Fitting a helical minibinder to a CheY-like chemotaxis protein

A phenylalanine sits near the start of a helix on our target, a CheY-like chemotaxis protein from Pseudomonadota. Beside it lie two methionines and a loop proline, forming a greasy patch with charged residues around its rim. The binder is a 92-residue minibinder that meets this patch with its second and third helices. All the structures and binding outcomes here come from computation, and none has been measured.

Target: MTDQNTIGCAMIVDDEPFDQMMYERILKRSGLVDQVIGFQYAAEALDYLARPDRSKVDVIFLDINMPRMNGFEFLEAANRDLGPAFVKVCVVMLTTSIAPEDRARAASYDAVRDFISKPLGKDDVVHVANLLAEVQ

Starting binder: LFRRVRRRARAFRRRARRLGRRGRLALFRRFMRRMFPMFERFQDRQAARRSSRRGGSERDRRRFRRERRRLYRFMRRIYRKERRRAYREGSA

In silico complex, binder last:
Amino acid sequence: MTDQNTIGCAMIVDDEPFDQMMYERILKRSGLVDQVIGFQYAAEALDYLARPDRSKVDVIFLDINMPRMNGFEFLEAANRDLGPAFVKVCVVMLTTSIAPEDRARAASYDAVRDFISKPLGKDDVVHVANLLAEVQ
Amino acid sequence: LFRRVRRRARAFRRRARRLGRRGRLALFRRFMRRMFPMFERFQDRQAARRSSRRGGSERDRRRFRRERRRLYRFMRRIYRKERRRAYREGSA
Repeated sequence: MTDQNTIGCAMIVDDEPFDQMMYERILKRSGLVDQVIGFQYAAEALDYLARPDRSKVDVIFLDINMPRMNGFEFLEAANRDLGPAFVKVCVVMLTTSIAPEDRARAASYDAVRDFISKPLGKDDVVHVANLLAEVQ
Repeated sequence: LFRRVRRRARAFRRRARRLGRRGRLALFRRFMRRMFPMFERFQDRQAARRSSRRGGSERDRRRFRRERRRLYRFMRRIYRKERRRAYREGSA
């Protein structure tokens, strides 16, 4: 066994193409992530998660400020529509927001395990892999 | 590192003004391919310094986080500006 925890599949839900590209590179270059999938629209991420034959998603990096459906609306819809299956997914907020209110609100959702200010760094990937090991 | 990023961004903007849409898009992609490795190298250097030095101070960690955030914001601003310019005629 390695002395470093890993992530099977990471999903990125973020409307910003720059962030999608940057985080995919950071995750893949980390050597800790097997698969990365991205959605620029939260509703499309929900549709994917609702598919019964989908690949397992171990962690979701979720932005707050997105058009149409924001990160909190995503969390509400996921809880409502996916129920217990969603509670087992590790959600990490990854956002530019530093507002204490956003951090506090995010913490009220059982699926949310951490709140990280952008940008995602290599140290953050290690941290998230360790979080997954703790809950599994 | 900021100086090199700014220098490259200025050079990119200067060349981009002389190109049509297709040329700007191609140059923009090349510019980004060079920029991401610079950010990654910045992170790699900090990781290597921590491994060779016992316990970095909290002051050093706060400074690193601030510098990383500033570089990220700078790169994102450039990306959004130049992408919008390059895709103005109806691209998503």

At the outset, binder residues M32, F36, Y72, M75, R76 and Y79 surround that phenylalanine, the target's F18. At the rim, the binder's E40 pairs with target R25 and R29, its R68 with target D123, and its R80 with target E16. Each design is compared with the parent, meaning the best sequence so far.

Design 1. With F to R at position 36 and R to K at position 68, the design ranks far lower. The binder's F36 lies against target F18, M21, M22 and R25. Arginine loses F18 and brings a positive charge close to R25, while K68 keeps target P119 but drops the salt bridge to D123. Either replacement could contribute to the loss.

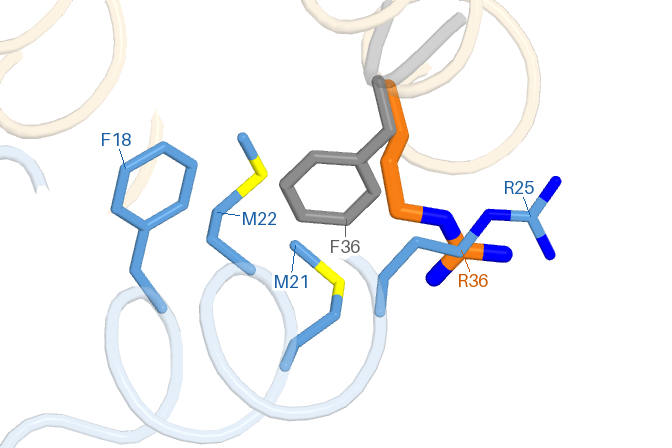
F to R at position 36 beside target F18, M21, M22 and R25, with the old side chain gray, the new one orange and target residues blue, as in all close-ups. Here and below, any dashes link polar atoms that lie close in one sampled model; the text counts only contacts that most of the models share.

Design 2. Replacing R with E at position 61 leaves predicted binding essentially unchanged. Neither side chain holds a steady contact with the target from this spot on helix 3, which probably explains why a charge reversal matters so little. The parent stays.

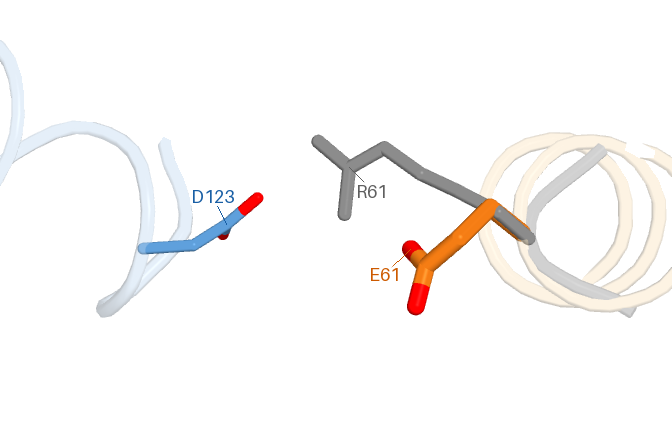
R to E at position 61, with target D123.

Design 3. F to M at position 36 and Y to M at position 72 together have a large negative predicted effect. In the parent, Y72 touches target F18, D19, M22, K118 and P119, and hydrogen-bonds to D19. With two flexible methionines in place of the rings, the binder has no reliable placement. Flat aromatic surfaces may be needed here, though the pair hides each one's share.

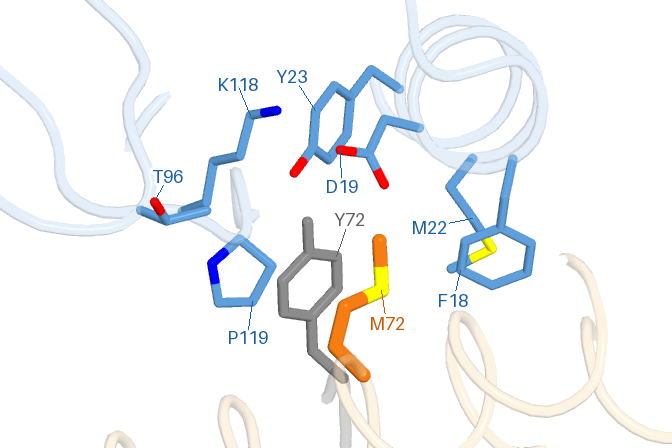
Y to M at position 72, with target F18, D19, M22, K118 and P119 among the residues shown.

Design 4. After R to L at position 68, predicted binding is reduced. Leucine still rests on target P119 but cannot form arginine's salt bridge with D123. Losing that charge pair is the likely cost.

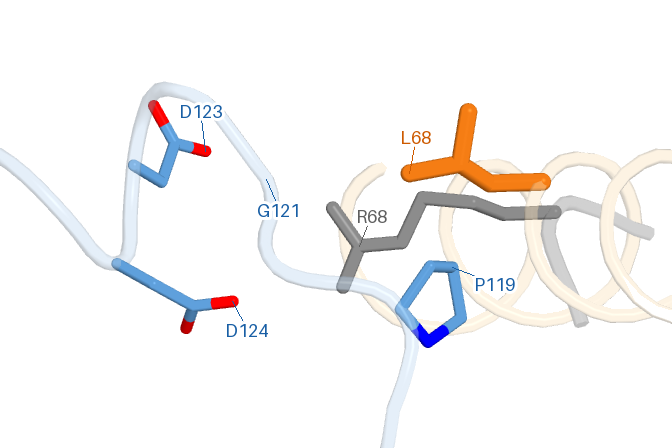
R to L at position 68, near target P119, G121, D123 and D124.

Design 5. R to Y at position 61, combined with Y to W at position 72, ranks about level with the parent. Y61 gains a hydrogen bond to target D123. W72 keeps the hydrogen bond to target D19 and most of tyrosine's packing, trading M22 for T96. Another aromatic hydrogen-bond donor seems acceptable at 72, at least in this pairing, but neither replacement is kept.

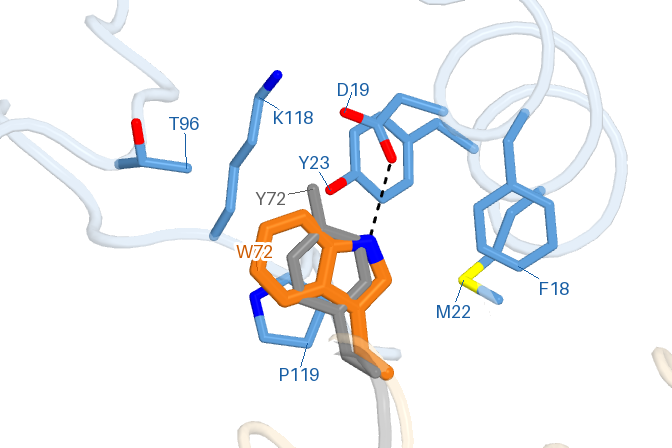
Y to W at position 72, shown with target residues including F18, D19, M22 and T96.

Design 6. The predicted effect of R to M at position 61 is negligible. Like the arginine, methionine finds no lasting partner on the target.

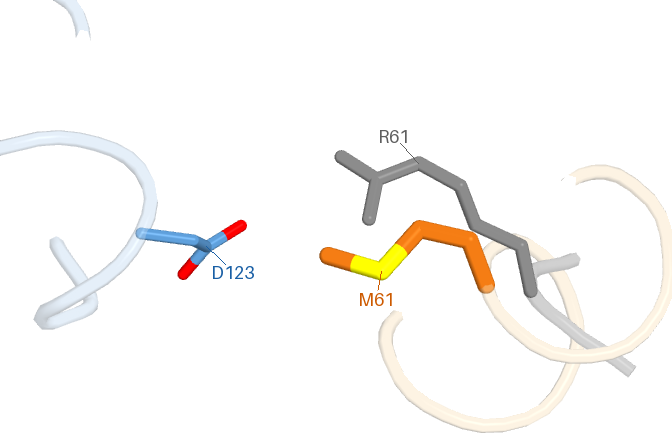
R to M at position 61, with target D123.

Design 7. Q to R at position 43 sharply reduces predicted binding. Both side chains only graze target I26, L120, G121 and K122. Elsewhere, the binder's R68 loses its salt bridge to target D123, and its E40 stops packing against target R29. A longer, charged residue may unsettle this edge, although its own contacts do not explain so large a drop.

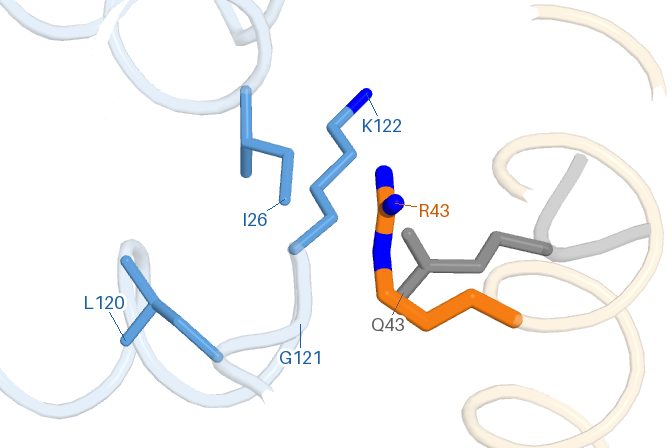
Q to R at position 43, beside target I26, L120, G121 and K122.

Design 8. With R to Q at position 80, predicted binding is about the same. The salt bridge to target E16 gives way to a hydrogen bond and packing with that same residue. A neutral polar partner appears to suffice, and the parent stays.

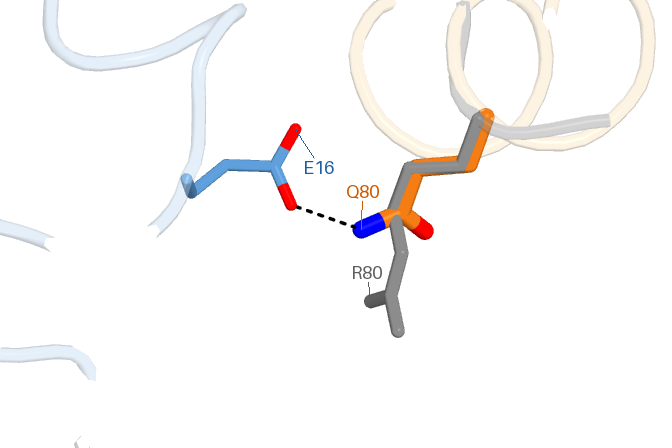
R to Q at position 80, with target E16.

Design 9. Q to V at position 43 ranks lower. Valine has no steady target contact. The binder's F39 loses target M22 and its E40 no longer packs on target R29, though its M32 gains target M21. Since both a longer and a shorter residue fare worse, glutamine may help seat this part of helix 2.

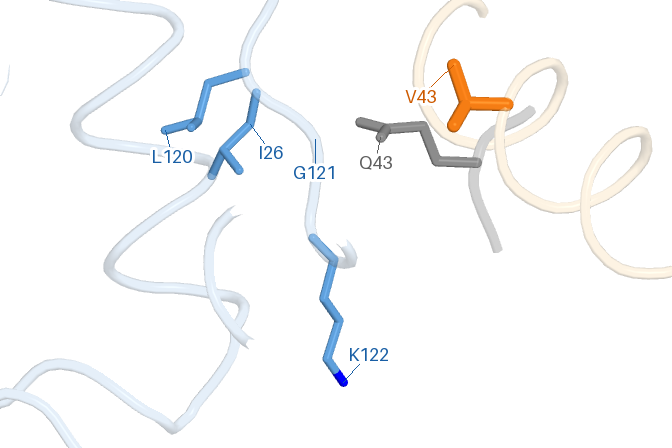
Q to V at position 43, beside target I26, L120, G121 and K122.

Design 10. For F to L at position 28, the predicted effect is positive. Neither residue makes steady contact with the target, but further along helix 2, M32 now packs against target M21 and E40 against target R25. The benefit may be indirect, through how the helix settles, and the contacts do not establish its cause. This design becomes the parent.

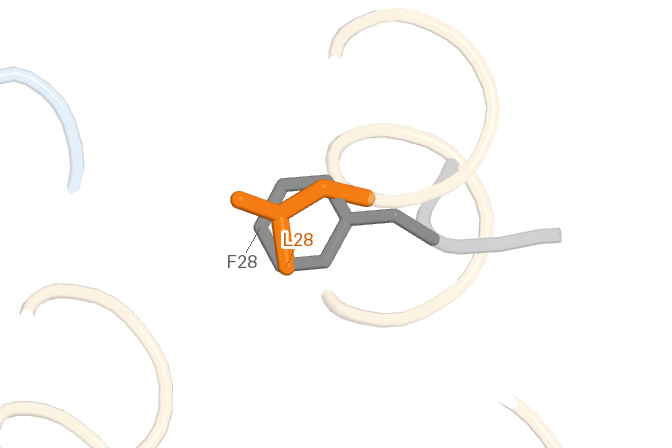
F to L at position 28, with no target residue near enough to show.

Design 11. Predicted binding is reduced by E to M at position 40 together with R to N at position 76. M40 touches target I26 and R29 but gives up the salt bridges to R25 and R29. N76 keeps target F18 but loses the bridge that R76 makes to target E16 in this parent. Lost charge pairing is a plausible cause, on either helix or both.

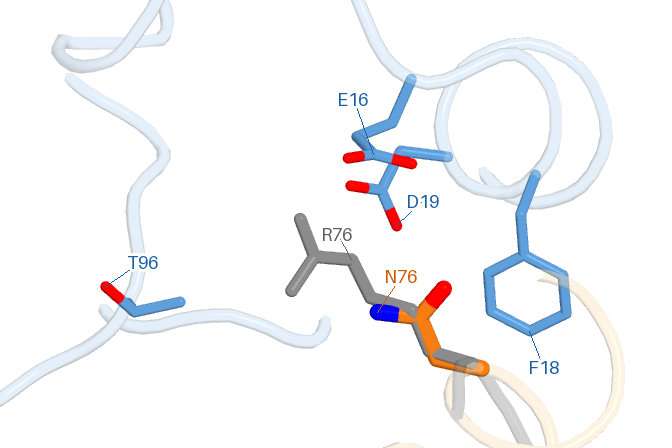
R to N at position 76, with target E16, F18, D19 and T96.

Design 12. Y to W at position 72 and Y to R at position 79 give a design that ranks far lower. No dependable binding pose emerges. The parent's Y79 covers target P17, F18 and M21. Because tryptophan at 72 is tolerated in design 5, suspicion falls on the arginine, though the surrounding sequence differs.

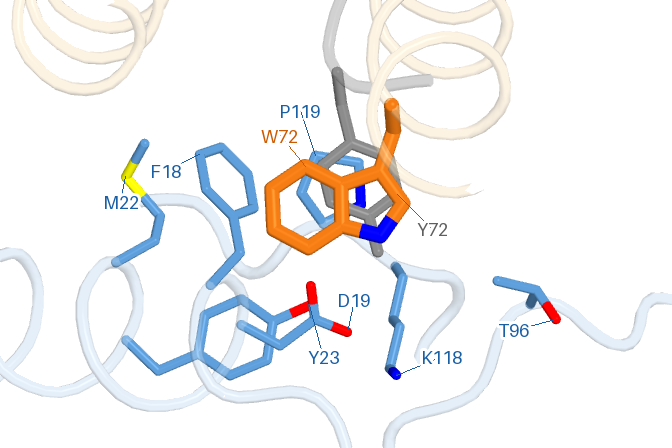
Y to W at position 72, with target F18, D19, K118, P119 and their neighbors.

Design 13. The predicted effect of Q to R at position 43 plus Y to L at position 72 is strongly negative. The modelled complex has no convincing arrangement. Leucine lacks tyrosine's ring and cannot hydrogen-bond to target D19, but R43 is already costly alone, so leucine's share is unknown.

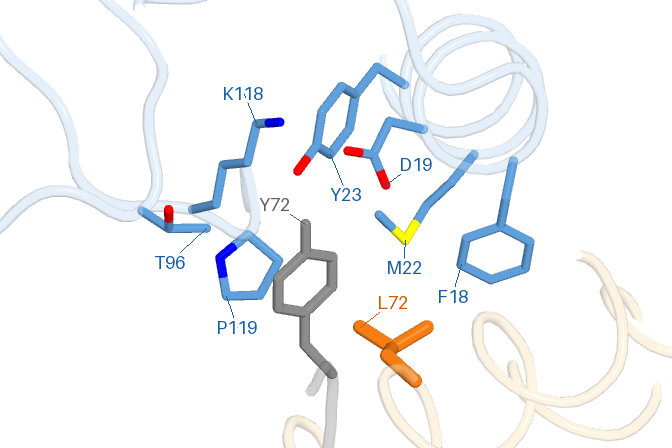
Y to L at position 72, among target residues including F18, D19, M22 and P119.

Design 14. Pairing F to Y at position 36 with Y to E at position 72 greatly reduces predicted binding. Again the binder's placement is uncertain. Glutamate would put a negative charge near target D19, and Y36 would add a hydroxyl at a largely nonpolar contact. Either could be unwelcome.

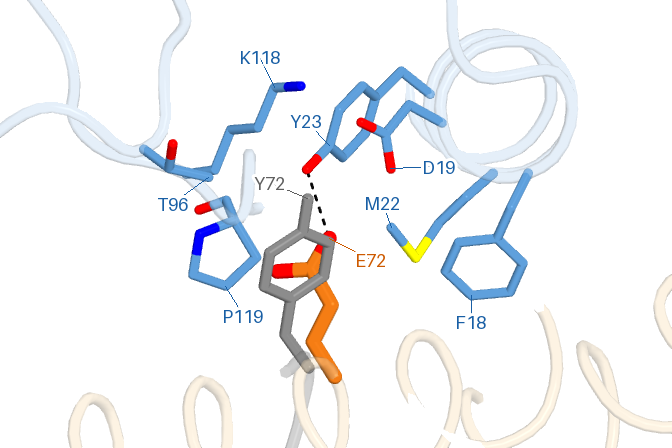
Y to E at position 72, with target F18, D19, M22 and K118 among those drawn.

Design 15. R to H at position 29 of the binder ranks about the same as the parent. Histidine packs against target M21, which arginine only brushes, and the binder's P37 gains contact with target R25. These additions bring no clear predicted benefit and are not kept.

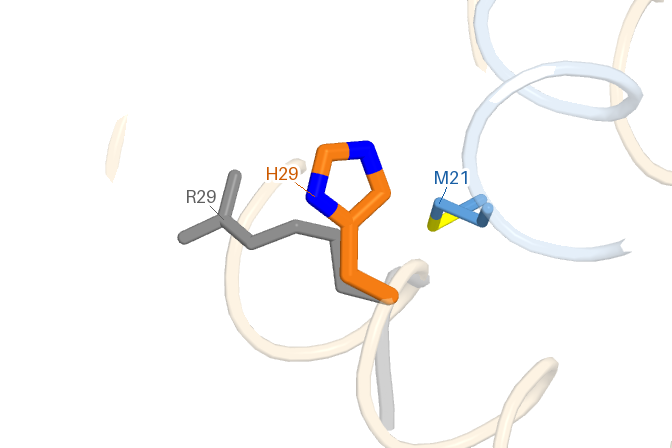
R to H at binder position 29, with target M21.

Design 16. On its own, Y to R at position 79 has a large negative predicted effect. Arginine gains a salt bridge to target E16 and still touches F18, but abandons P17 and M21. The binder's Y72 and R76 also lose target F18. A charge pair seems a poor exchange for a ring covering the hydrophobic patch.

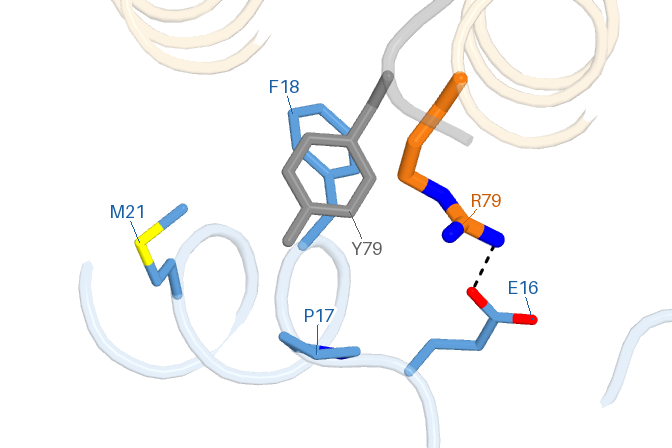
Y to R at position 79, with target E16, P17, F18 and M21.

Design 17. With R to Q at position 33 and P to D at position 37, predicted binding is improved. R33 has no steady target contact and P37 only skims target R25, whereas Q33 hydrogen-bonds to R25 and D37 forms a salt bridge with it. Removing a nearby positive charge and a mid-helix proline may help too, but the two replacements cannot be credited separately. The gain comes despite binder R68 losing its bridge to target D123, so that pair is not indispensable. This is the new parent.

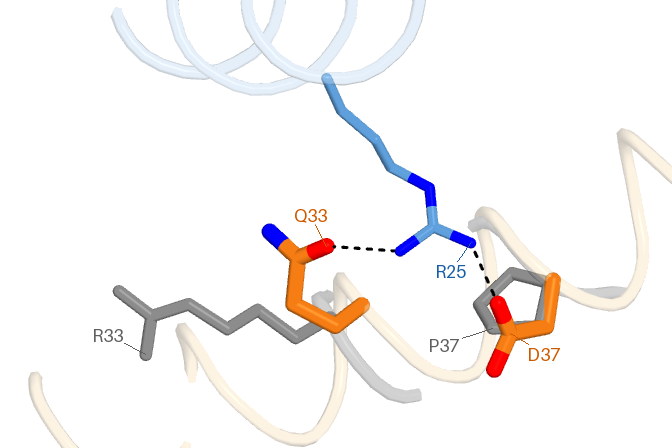
R to Q at position 33 and P to D at position 37, with target R25.

Design 18. Y to R at position 79, made in this parent, ranks far lower. Arginine again trades target P17 and M21 for a bridge to E16, and binder M32 and F36 both lose target M21. New salt bridges from binder R65 and R68 to target D123 evidently do not compensate.

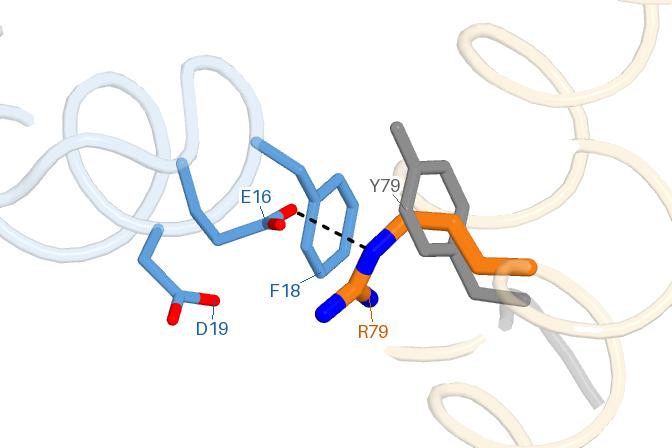
Y to R at position 79, with the old binder overlaid on the new pose and target E16, F18 and D19 shown.

Design 19. R to E at position 61 leaves predicted binding much as it is. As in design 2, neither residue engages the target steadily, and the parent stays.

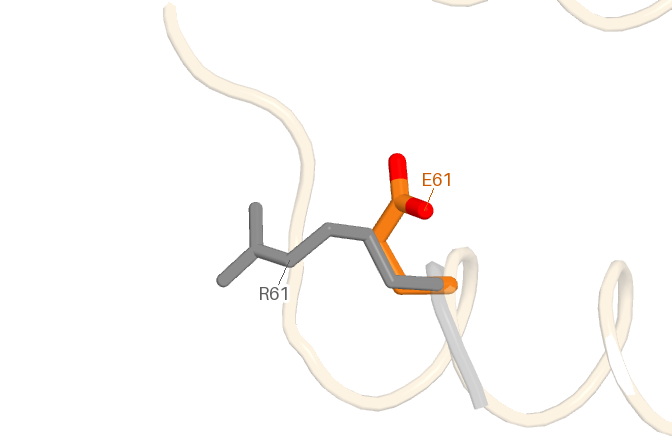
R to E at position 61, with no target residue close enough to draw.

The best overall is design 17, which carries F to L at position 28, R to Q at position 33 and P to D at position 37. It ranks higher than the starting binder, and its interface is predicted with confidence.

Final binder: LFRRVRRRARAFRRRARRLGRRGRLALLRRFMQRMFDMFERFQDRQAARRSSRRGGSERDRRRFRRERRRLYRFMRRIYRKERRRAYREGSA

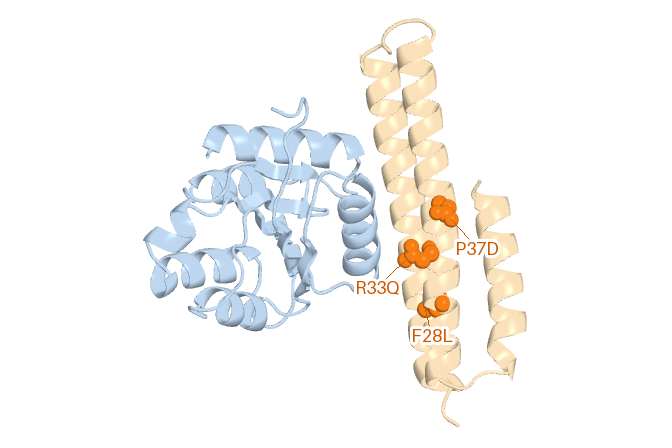
The final complex, with the target pale blue, the binder pale orange and side chains that differ from the start as orange spheres.

The predictions favor a binder that covers the target's P17, F18, M21, M22 and P119 with aromatic and nonpolar side chains. Binder F36, Y72 and Y79 carry this core, supported by M32, F39 and M75. The evidence is clearest for tyrosine at 79, since 36 and 72 are only changed alongside other positions. At 72, an aromatic residue able to hydrogen-bond to target D19 looks most suitable.

At the rim, the predictions favor acidic and polar partners for target R25 and R29, supplied by binder Q33, D37 and E40, and a polar or positive residue at 80 for target E16. Leucine is preferred to phenylalanine at 28, arginine to leucine at 68, and glutamine to arginine or valine at 43, while 61 accepts varied side chains. Above all, they argue against trading a ring on the hydrophobic patch for a charged residue, even one that gains a salt bridge.